# Designing a minibinder for a hydrogenase maturation protease

How can a small protein cover exposed hydrophobic side chains while accommodating the charges around them? This site on a Luedemannella hydrogenase maturation protease poses that problem, mixing leucine, isoleucine and proline with threonines, several acidic residues and an arginine.

Target sequence: MGGRVVIGVGNDLRRDDGVGPAVVDVLRSLSPVPPDLAGATLAVTDGEPTRLIDLWADADLAVVVNAVRSPTDPPGRRYELNLTEMAGTDAPPVSSHHVGFGDTVALAGTLDRLPRELVVLAVTGADFGFGSGLTKEVADCVVPIALRVREVLSGHD

Starting binder, 65 residues: SEIIRRMRRKANSPKLQAFLRNMRAKLPNEESRRRLDEFVRGLREGKISDEEGLRMFESLFREIQ

A model of the two together, with the target as the first chain:
């Protein structure tokens, strides 16, 4: 059994880029630990490809939470994508931080280091400047995204 | 991390070669492309350690656009 991992990707010193870490913080704060989280690994990373791939490579399910930029969507727009959707021509035109998440997934695929299933929960950010703290639009997504993480984990136990 | 070990094992793989060509095209300047070429040569010739290779690759990966 490869297990399940939840990965908050981003830098919490860059405003809305902290949403992934913030969701993981919420999940870590739940007491007692809900059954759907029991046994799942919760991790935070800035998205360096070697670290990210090492976190997900042996997993049966990896759930990634990150912020993205969108040229067209307002802040707080949420996306949910799986491996097929990311590889297909219908992937949304969004980008996260300066290290391309899509390029990391491509590298992992080339090296046979993808998890069995990957789900990405992304949210559009309003502000990626220096500083801690999420904008209101993104902060309002944290609890709903944490609940969605739990739903995804429950569907894969 | 086993990324460098896997790249070394797959150095002649068409998939990895295609990935590296694509990465090369996304680098911002000729100096960075030269450094990627040196990395690829070092992998194939066995002249870089896993630690040195990882540092080189991660530095280049941060530069892609």
């Amino acid at each position: 059994m490869g297990g399940r991992v939840v990965i908050g990707v981003g830098n919490d010193l860059r405003r809305d880029d902290g949403v992934g870490p913030a969701v993981v913080d919420v999940l870590r704060s739940l007491s007692p630990v809900p059954p759907d989280l029991a046994g799942a690994t919760l991790a935070v990373t800035d998205g360096e490809p070697t670290r990210l791939i090492d976190l997900w490579a042996d997993a049966d399910l990896a759930v990634v939470v990150n912020a993205v930029r969108s040229p067209t969507d307002p802040p707080g727009r949420r996306y949910e994508l799986n491996l097929t959707e990311m590889a297909g021509t219908d992937a949304p035109p969004v980008s996260s931080h300066h290290v391309g998440f899509g390029d990391t997934v491509a590298l992992a695929g080339t090296l046979d280091r993808l998890p069995r299933e990957l789900v990405v929960l992304a949210v559009t950010g309003a502000d990626f400047g220096f500083g801690s703290g999420l904008t209101k639009e993104v902060a309002d997504c944290v609890v709903p995204i944490a609940l969605r993480v739990r739903e995804v984990l429950s569907g894969h136990d | 991390s086993e990324i460098i070990r896997r790249m070394r094992r797959k150095a002649n793989s068409p998939k990895l070669q295609a990935f590296l060509r694509n990465m090369r095209a996304k680098l911002p300047n000729e100096e960075s492309r030269r450094r990627l070429d040196e990395f690829v040569r070092g992998l194939r010739e066995g002249k870089i350690s896993d630690e040195e290779g990882l540092r080189m690759f991660e530095s280049l990966f941060r530069e892609i656009q």

All structures here are computed, and every binding outcome is a prediction from a modeled interface rather than a measurement. Each round mutates the parent, meaning the best binder so far.

## Round 1: Lys26Ala and Phe61Ile

Does this variant bind more tightly or more loosely than the parent?

Prediction: Far more loosely. Ala26 cannot keep lysine's salt bridge to target Asp103. Ile61 keeps target Pro49 but trades Val99 and Asp103 for Glu48. Both mutations withdraw from Asp103, which may explain the loss.

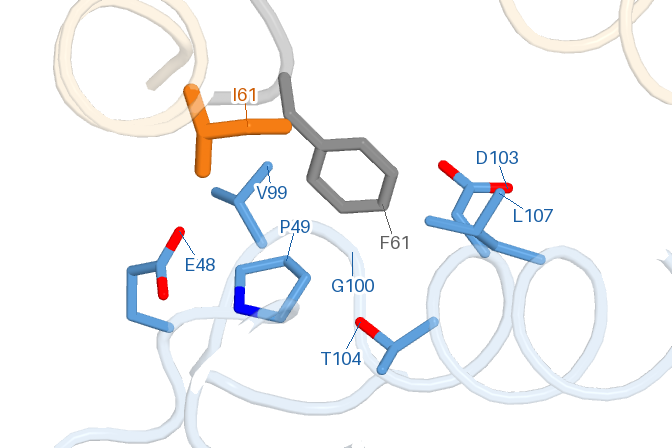
Phe61Ile, with the old side chain gray, the new orange, and target residues including Pro49, Val99 and Asp103 blue. In every panel, a dashed line is a polar contact in that particular model; the text goes by what most predictions agree on, which may be fewer bonds.

## Round 2: Met7Asp and Leu16Phe

Does this variant gain or lose affinity?

Prediction: It loses a great deal. The parent's Met7 and Leu16 rest against target Leu111 and Thr110, respectively. The variant cannot be placed reliably, but a carboxylate beside leucine is a plausible cost.

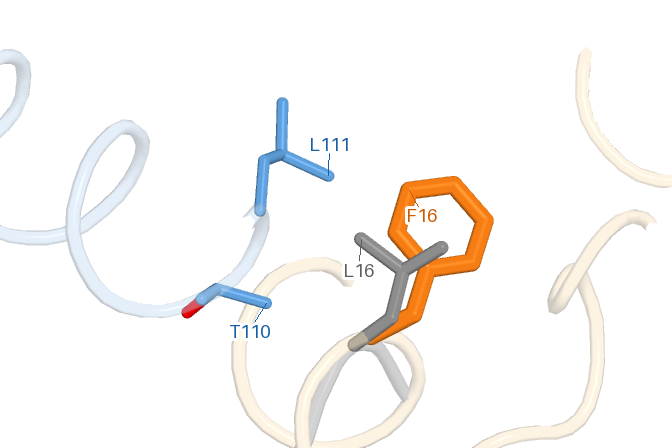
Leu16Phe, overlaid on the parent's pose, near target Thr110 and Leu111.

## Round 3: Leu16Met and Phe19Arg

Is this pair expected to enhance or reduce affinity?

Prediction: Reduce it. On binder helix 2, Met16 adds contact with target Leu111, while Arg19 keeps target Leu107 but loses Ala106. That nonpolar patch probably suits a charged group poorly.

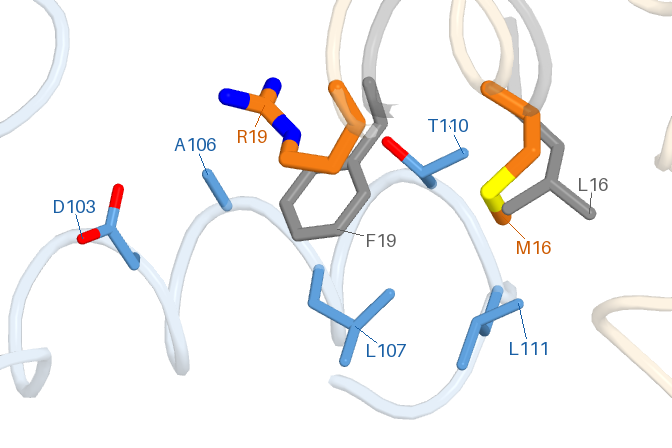
Leu16Met and Phe19Arg with target Ala106, Leu107, Thr110 and Leu111.

## Round 4: Lys15Arg and Arg62Asp

Would swapping the parent for this variant improve binding?

Prediction: No, it is a setback. Arg15 adds a hydrogen bond to the backbone of target Gly109, but Asp62 forfeits a salt bridge to target Glu48. Placing one acid near another may outweigh the new bond.

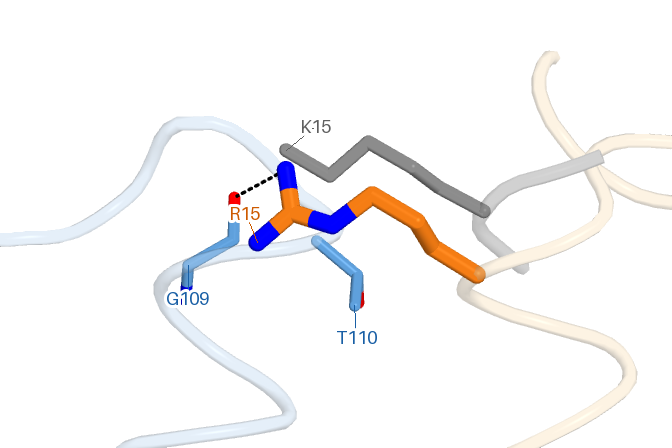
Lys15Arg beside target Gly109 and Thr110.

## Round 5: Met7Phe and Lys10Ile

Do these mutations compromise binding?

Prediction: Yes. On binder helix 1, Phe7 reaches target Leu107 as well as Leu111. Ile10 touches target Thr110, giving up Leu111 and the salt bridge to Asp112. The added nonpolar bulk apparently does not compensate.

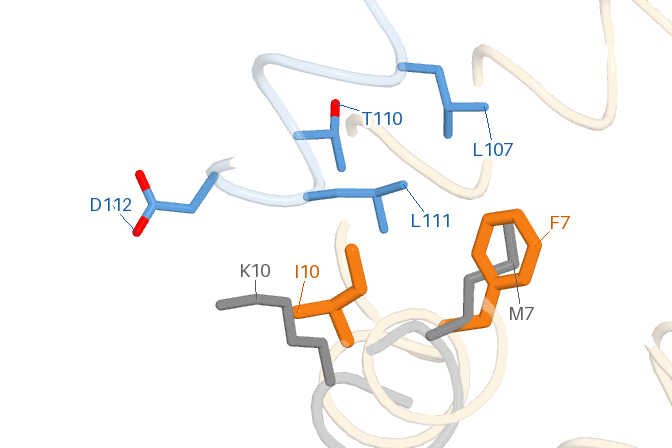
Met7Phe and Lys10Ile with target Leu107, Thr110, Leu111 and Asp112.

## Round 6: Glu2Asp and Asn12Gly

Would this pair raise or lower binding?

Prediction: Raise it, most likely. The shorter Asp2 eases away from target Arg113, position 12 makes no lasting contact before or after, and binder Lys10 gains target Thr110. These contacts hardly explain the gain, though glycine might relax its loop. Both mutations carry forward.

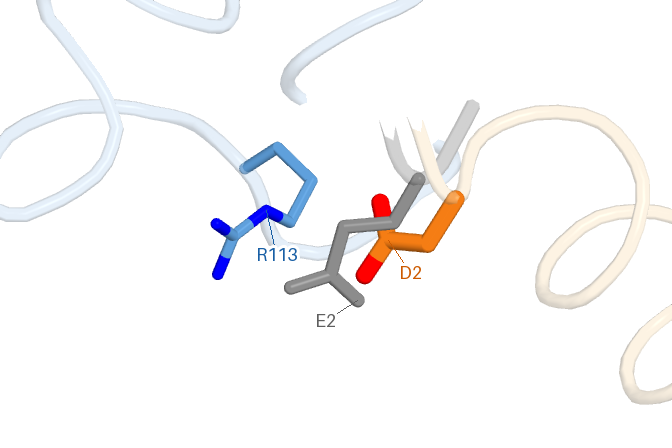
Glu2Asp beside target Arg113.

## Round 7: Arg6Leu and Phe19Leu

Is binding tighter or looser with these two leucines?

Prediction: Looser. Leu6 still lies against target Leu111 and Arg113, but cannot donate arginine's hydrogen bond to the Leu111 backbone. Leu19 keeps target Ala106 and Leu107 while losing Asp103. The missing hydrogen bond is a likely contributor.

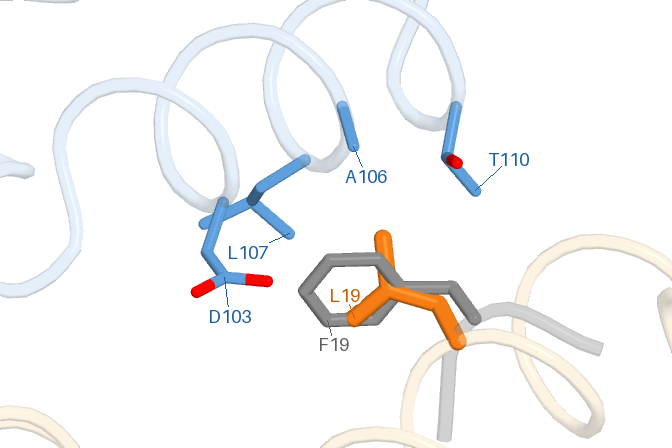
Phe19Leu with target Asp103, Ala106 and Leu107.

## Round 8: Glu58Val and Arg62Gln

Is affinity gained or lost?

Prediction: Neither; it is about the same, and the parent stays. Val58 gives up a hydrogen bond to target Thr50 but removes a negative charge near target Glu48, effects that may cancel. Position 62 only grazes Glu48 in both parent and variant.

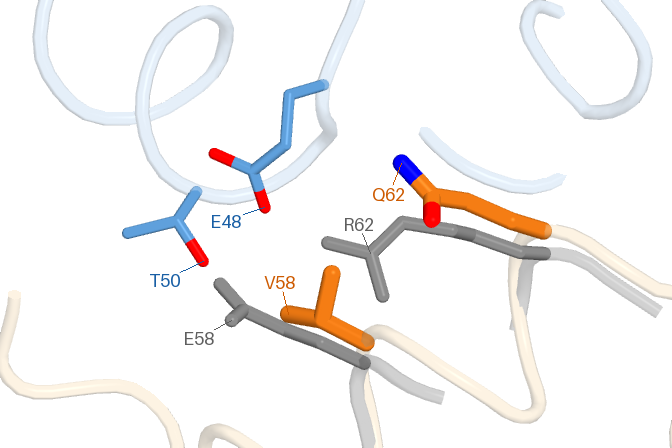
Glu58Val and Arg62Gln near target Glu48 and Thr50.

## Round 9: Lys10Asn and Phe61Arg

Should these mutations enhance or reduce affinity?

Prediction: Reduce it sharply. Asn10 loses target Thr110 and the Asp112 salt bridge. Arg61 replaces the ring's packing against target Pro49, Gly100 and Asp103 with a hydrogen bond to the Gly100 backbone. Either loss could matter.

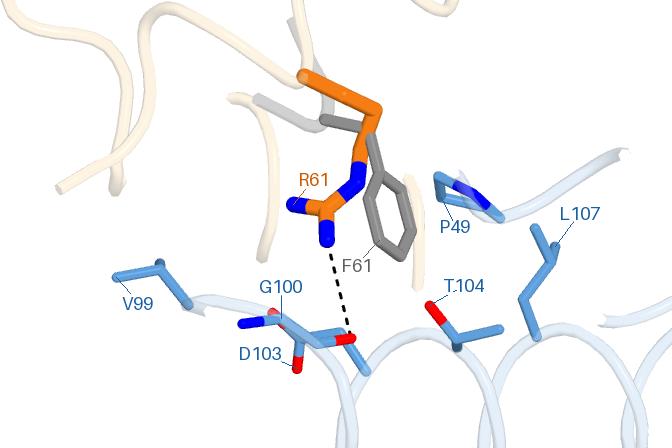
Phe61Arg with target Pro49, Gly100 and Asp103.

## Round 10: Phe19Leu and Phe61Trp

Would this variant be a better binder than the parent?

Prediction: Yes, an improvement. Leu19 retains target Ala106 and Leu107. On binder helix 4, Trp61 keeps target Pro49 and trades Gly100 and Asp103 for Gly47 and Glu48, while binder Phe57 shifts from target Leu107 to Pro49 and Thr50. The broad indole may cover this region better, although neither mutation is tested alone. Both carry forward.

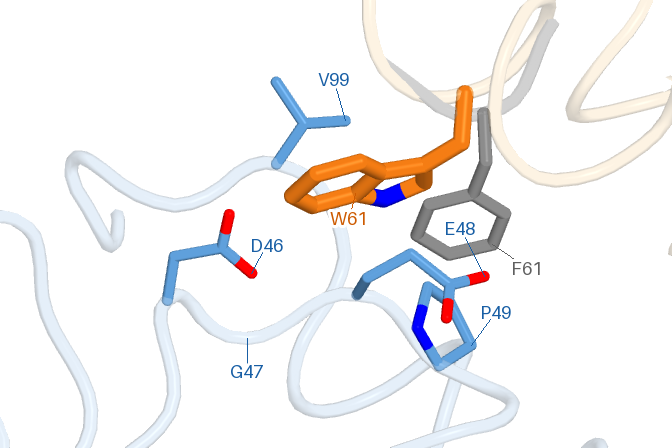
Phe61Trp, with the old binder overlaid on the new pose, near target Gly47, Glu48 and Pro49.

## Round 11: Ile3Thr and Ser13Ile

Does binding suffer with this pair?

Prediction: Yes, severely. Ile3 nestles among target Thr50, Ile53, Leu111 and Arg113. Thr3 keeps only Thr50 from that set and hydrogen-bonds to target Asp54, apparently a poor exchange for nonpolar burial. Ile13 loses serine's faint contact with target Thr110.

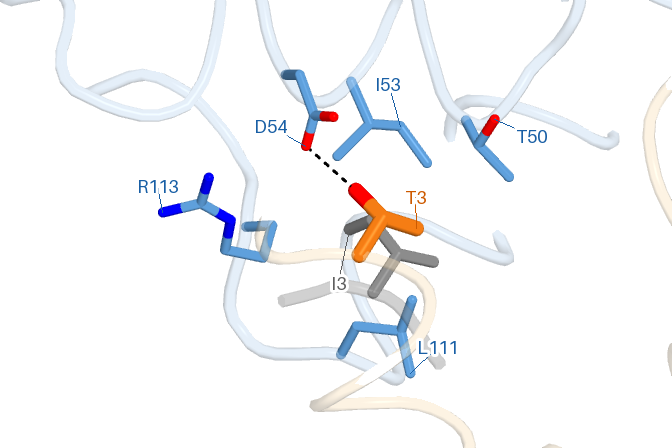
Ile3Thr with target Thr50, Ile53, Asp54 and Leu111.

## Round 12: Ile3Leu and Trp61Ser

Would binding rise or fall relative to the parent?

Prediction: Probably neither, so the parent stays. Leu3 loses target Leu111 but keeps Thr50, Ile53 and Arg113. Ser61 touches only target Pro49, while binder Phe57 returns to target Leu107. The contacts do not clearly explain why losing the indole is tolerated.

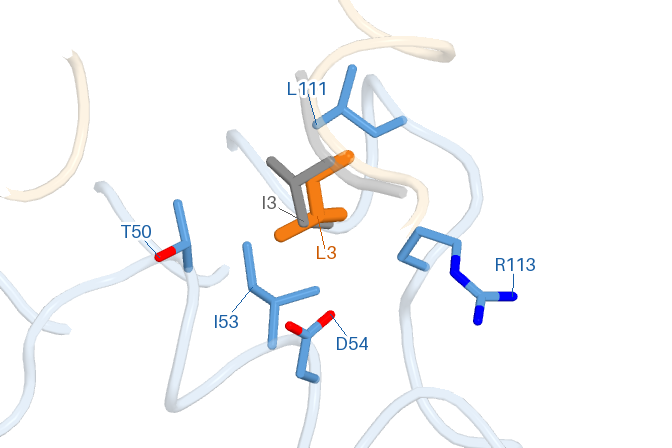
Ile3Leu with target Thr50, Ile53, Leu111 and Arg113.

## Round 13: Ile3Gly and Asn22Gly

Does this variant hold the target more tightly or more loosely?

Prediction: Much more loosely. Gly3 has no side chain to fill isoleucine's place and merely brushes target Leu111 and Arg113. Gly22 loses a marginal contact with target Asp103. Glycine may also destabilize both binder helices.

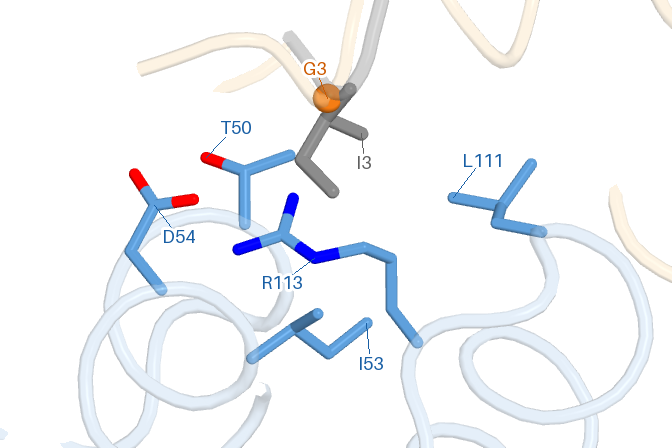
Ile3Gly with target Thr50, Ile53, Leu111 and Arg113.

## Round 14: Arg6Leu and Lys10Pro

Does the binder gain or lose affinity?

Prediction: It loses heavily. The hydrogen bond to target Leu111 and the salt bridge to target Asp112 both disappear, and the binder shifts on the surface. Proline, which lacks a backbone NH, probably distorts binder helix 1.

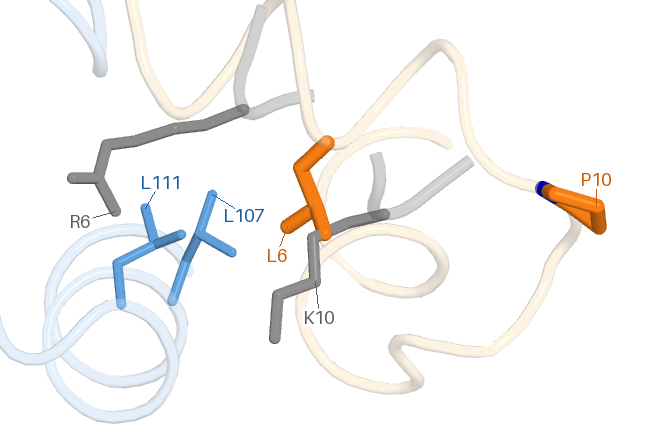
Arg6Leu and Lys10Pro, with the old binder overlaid on the new pose, near target Leu107 and Leu111.

## Round 15: Met7Glu and Phe57Tyr

Is this combination affinity-enhancing or affinity-reducing?

Prediction: Strongly reducing. In the parent, Met7 covers target Leu107 and Leu111, and Phe57 covers target Pro49 and Thr50. The variant has no reliable placement. As in round 2, an acid facing leucine is suspect, though tyrosine's hydroxyl could contribute.

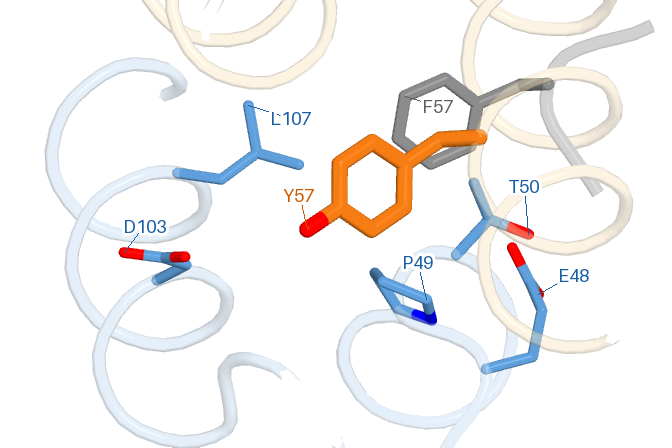
Phe57Tyr, overlaid on the parent's pose, near target Pro49, Thr50 and Leu107.

## Round 16: Arg6Ile and Glu58Lys

Would adopting these mutations improve binding?

Prediction: No, it is a step back. Ile6 loses the hydrogen bond to target Leu111, and binder Lys10 loses its bridge to target Asp112. Lys58 touches target Glu48 without forming a salt bridge, so the charge reversal seems to offer little in return.

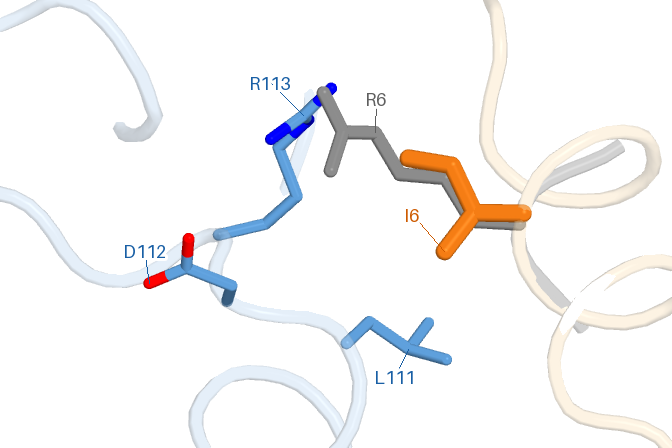
Arg6Ile with target Leu111, Asp112 and Arg113.

## Round 17: Leu16Phe and Glu58Asp

Would these mutations raise or lower binding?

Prediction: Lower it, most likely. Phe16 makes firmer contact with target Thr110. Asp58 hydrogen-bonds to target Thr50 but brings its charge close to Glu48, while binder Trp61 moves from target Gly47 and Glu48 to Gly100 and Asp103. Repulsion and rearrangement may outweigh the gains.

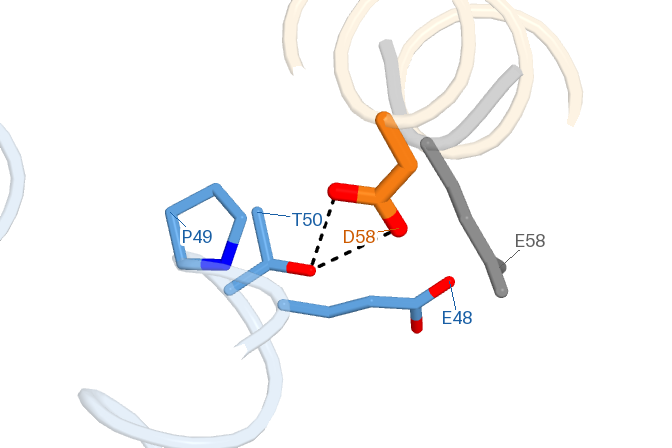
Glu58Asp with target Glu48, Pro49 and Thr50.

## The resulting design

The best design comes from round 10 and carries Glu2Asp, Asn12Gly, Phe19Leu and Phe61Trp. It is predicted to bind far better than the start, with a confidently modeled interface.

Final sequence: SDIIRRMRRKAGSPKLQALLRNMRAKLPNEESRRRLDEFVRGLREGKISDEEGLRMFESLWREIQ

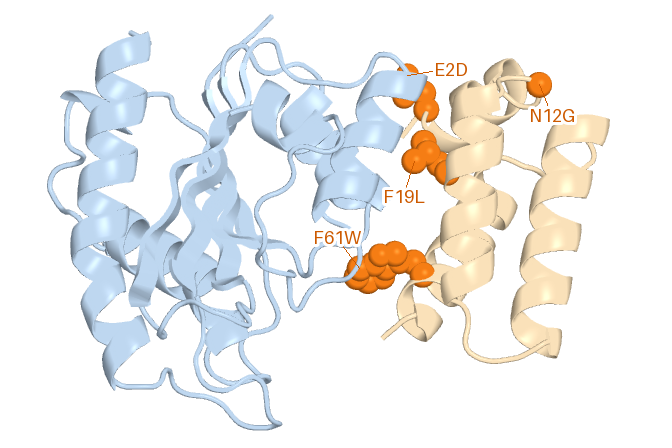
The final complex, with the target pale blue, the binder pale orange and the mutated side chains as orange spheres.

## What this target wants

The predictions favor a nonpolar center on the binder: isoleucine or leucine at position 3 against target Thr50 and Ile53, methionine at 7 against Leu107 and Leu111, and leucine or phenylalanine at 19 against Ala106 and Leu107. Binder Phe57 and Trp61 cover the region around target Pro49, although serine at 61 is tolerated alongside Leu3.

Around that center, they favor keeping the binder's positive side chains: Arg6 for the backbone of target Leu111, Lys10 for target Asp112, and Lys26 for target Asp103. Binder Arg62 pairs with target Asp46 in the final model, but glutamine is tolerated there alongside Val58.

Because mutations come in pairs, individual preferences remain inferences. The predictions argue against acids at binder positions 7 and 62, arginine at 19 or 61, threonine or glycine at 3, aliphatic replacements for Arg6, and proline at 10. Here a new hydrogen bond does not appear to repay lost nonpolar packing or a broken salt bridge.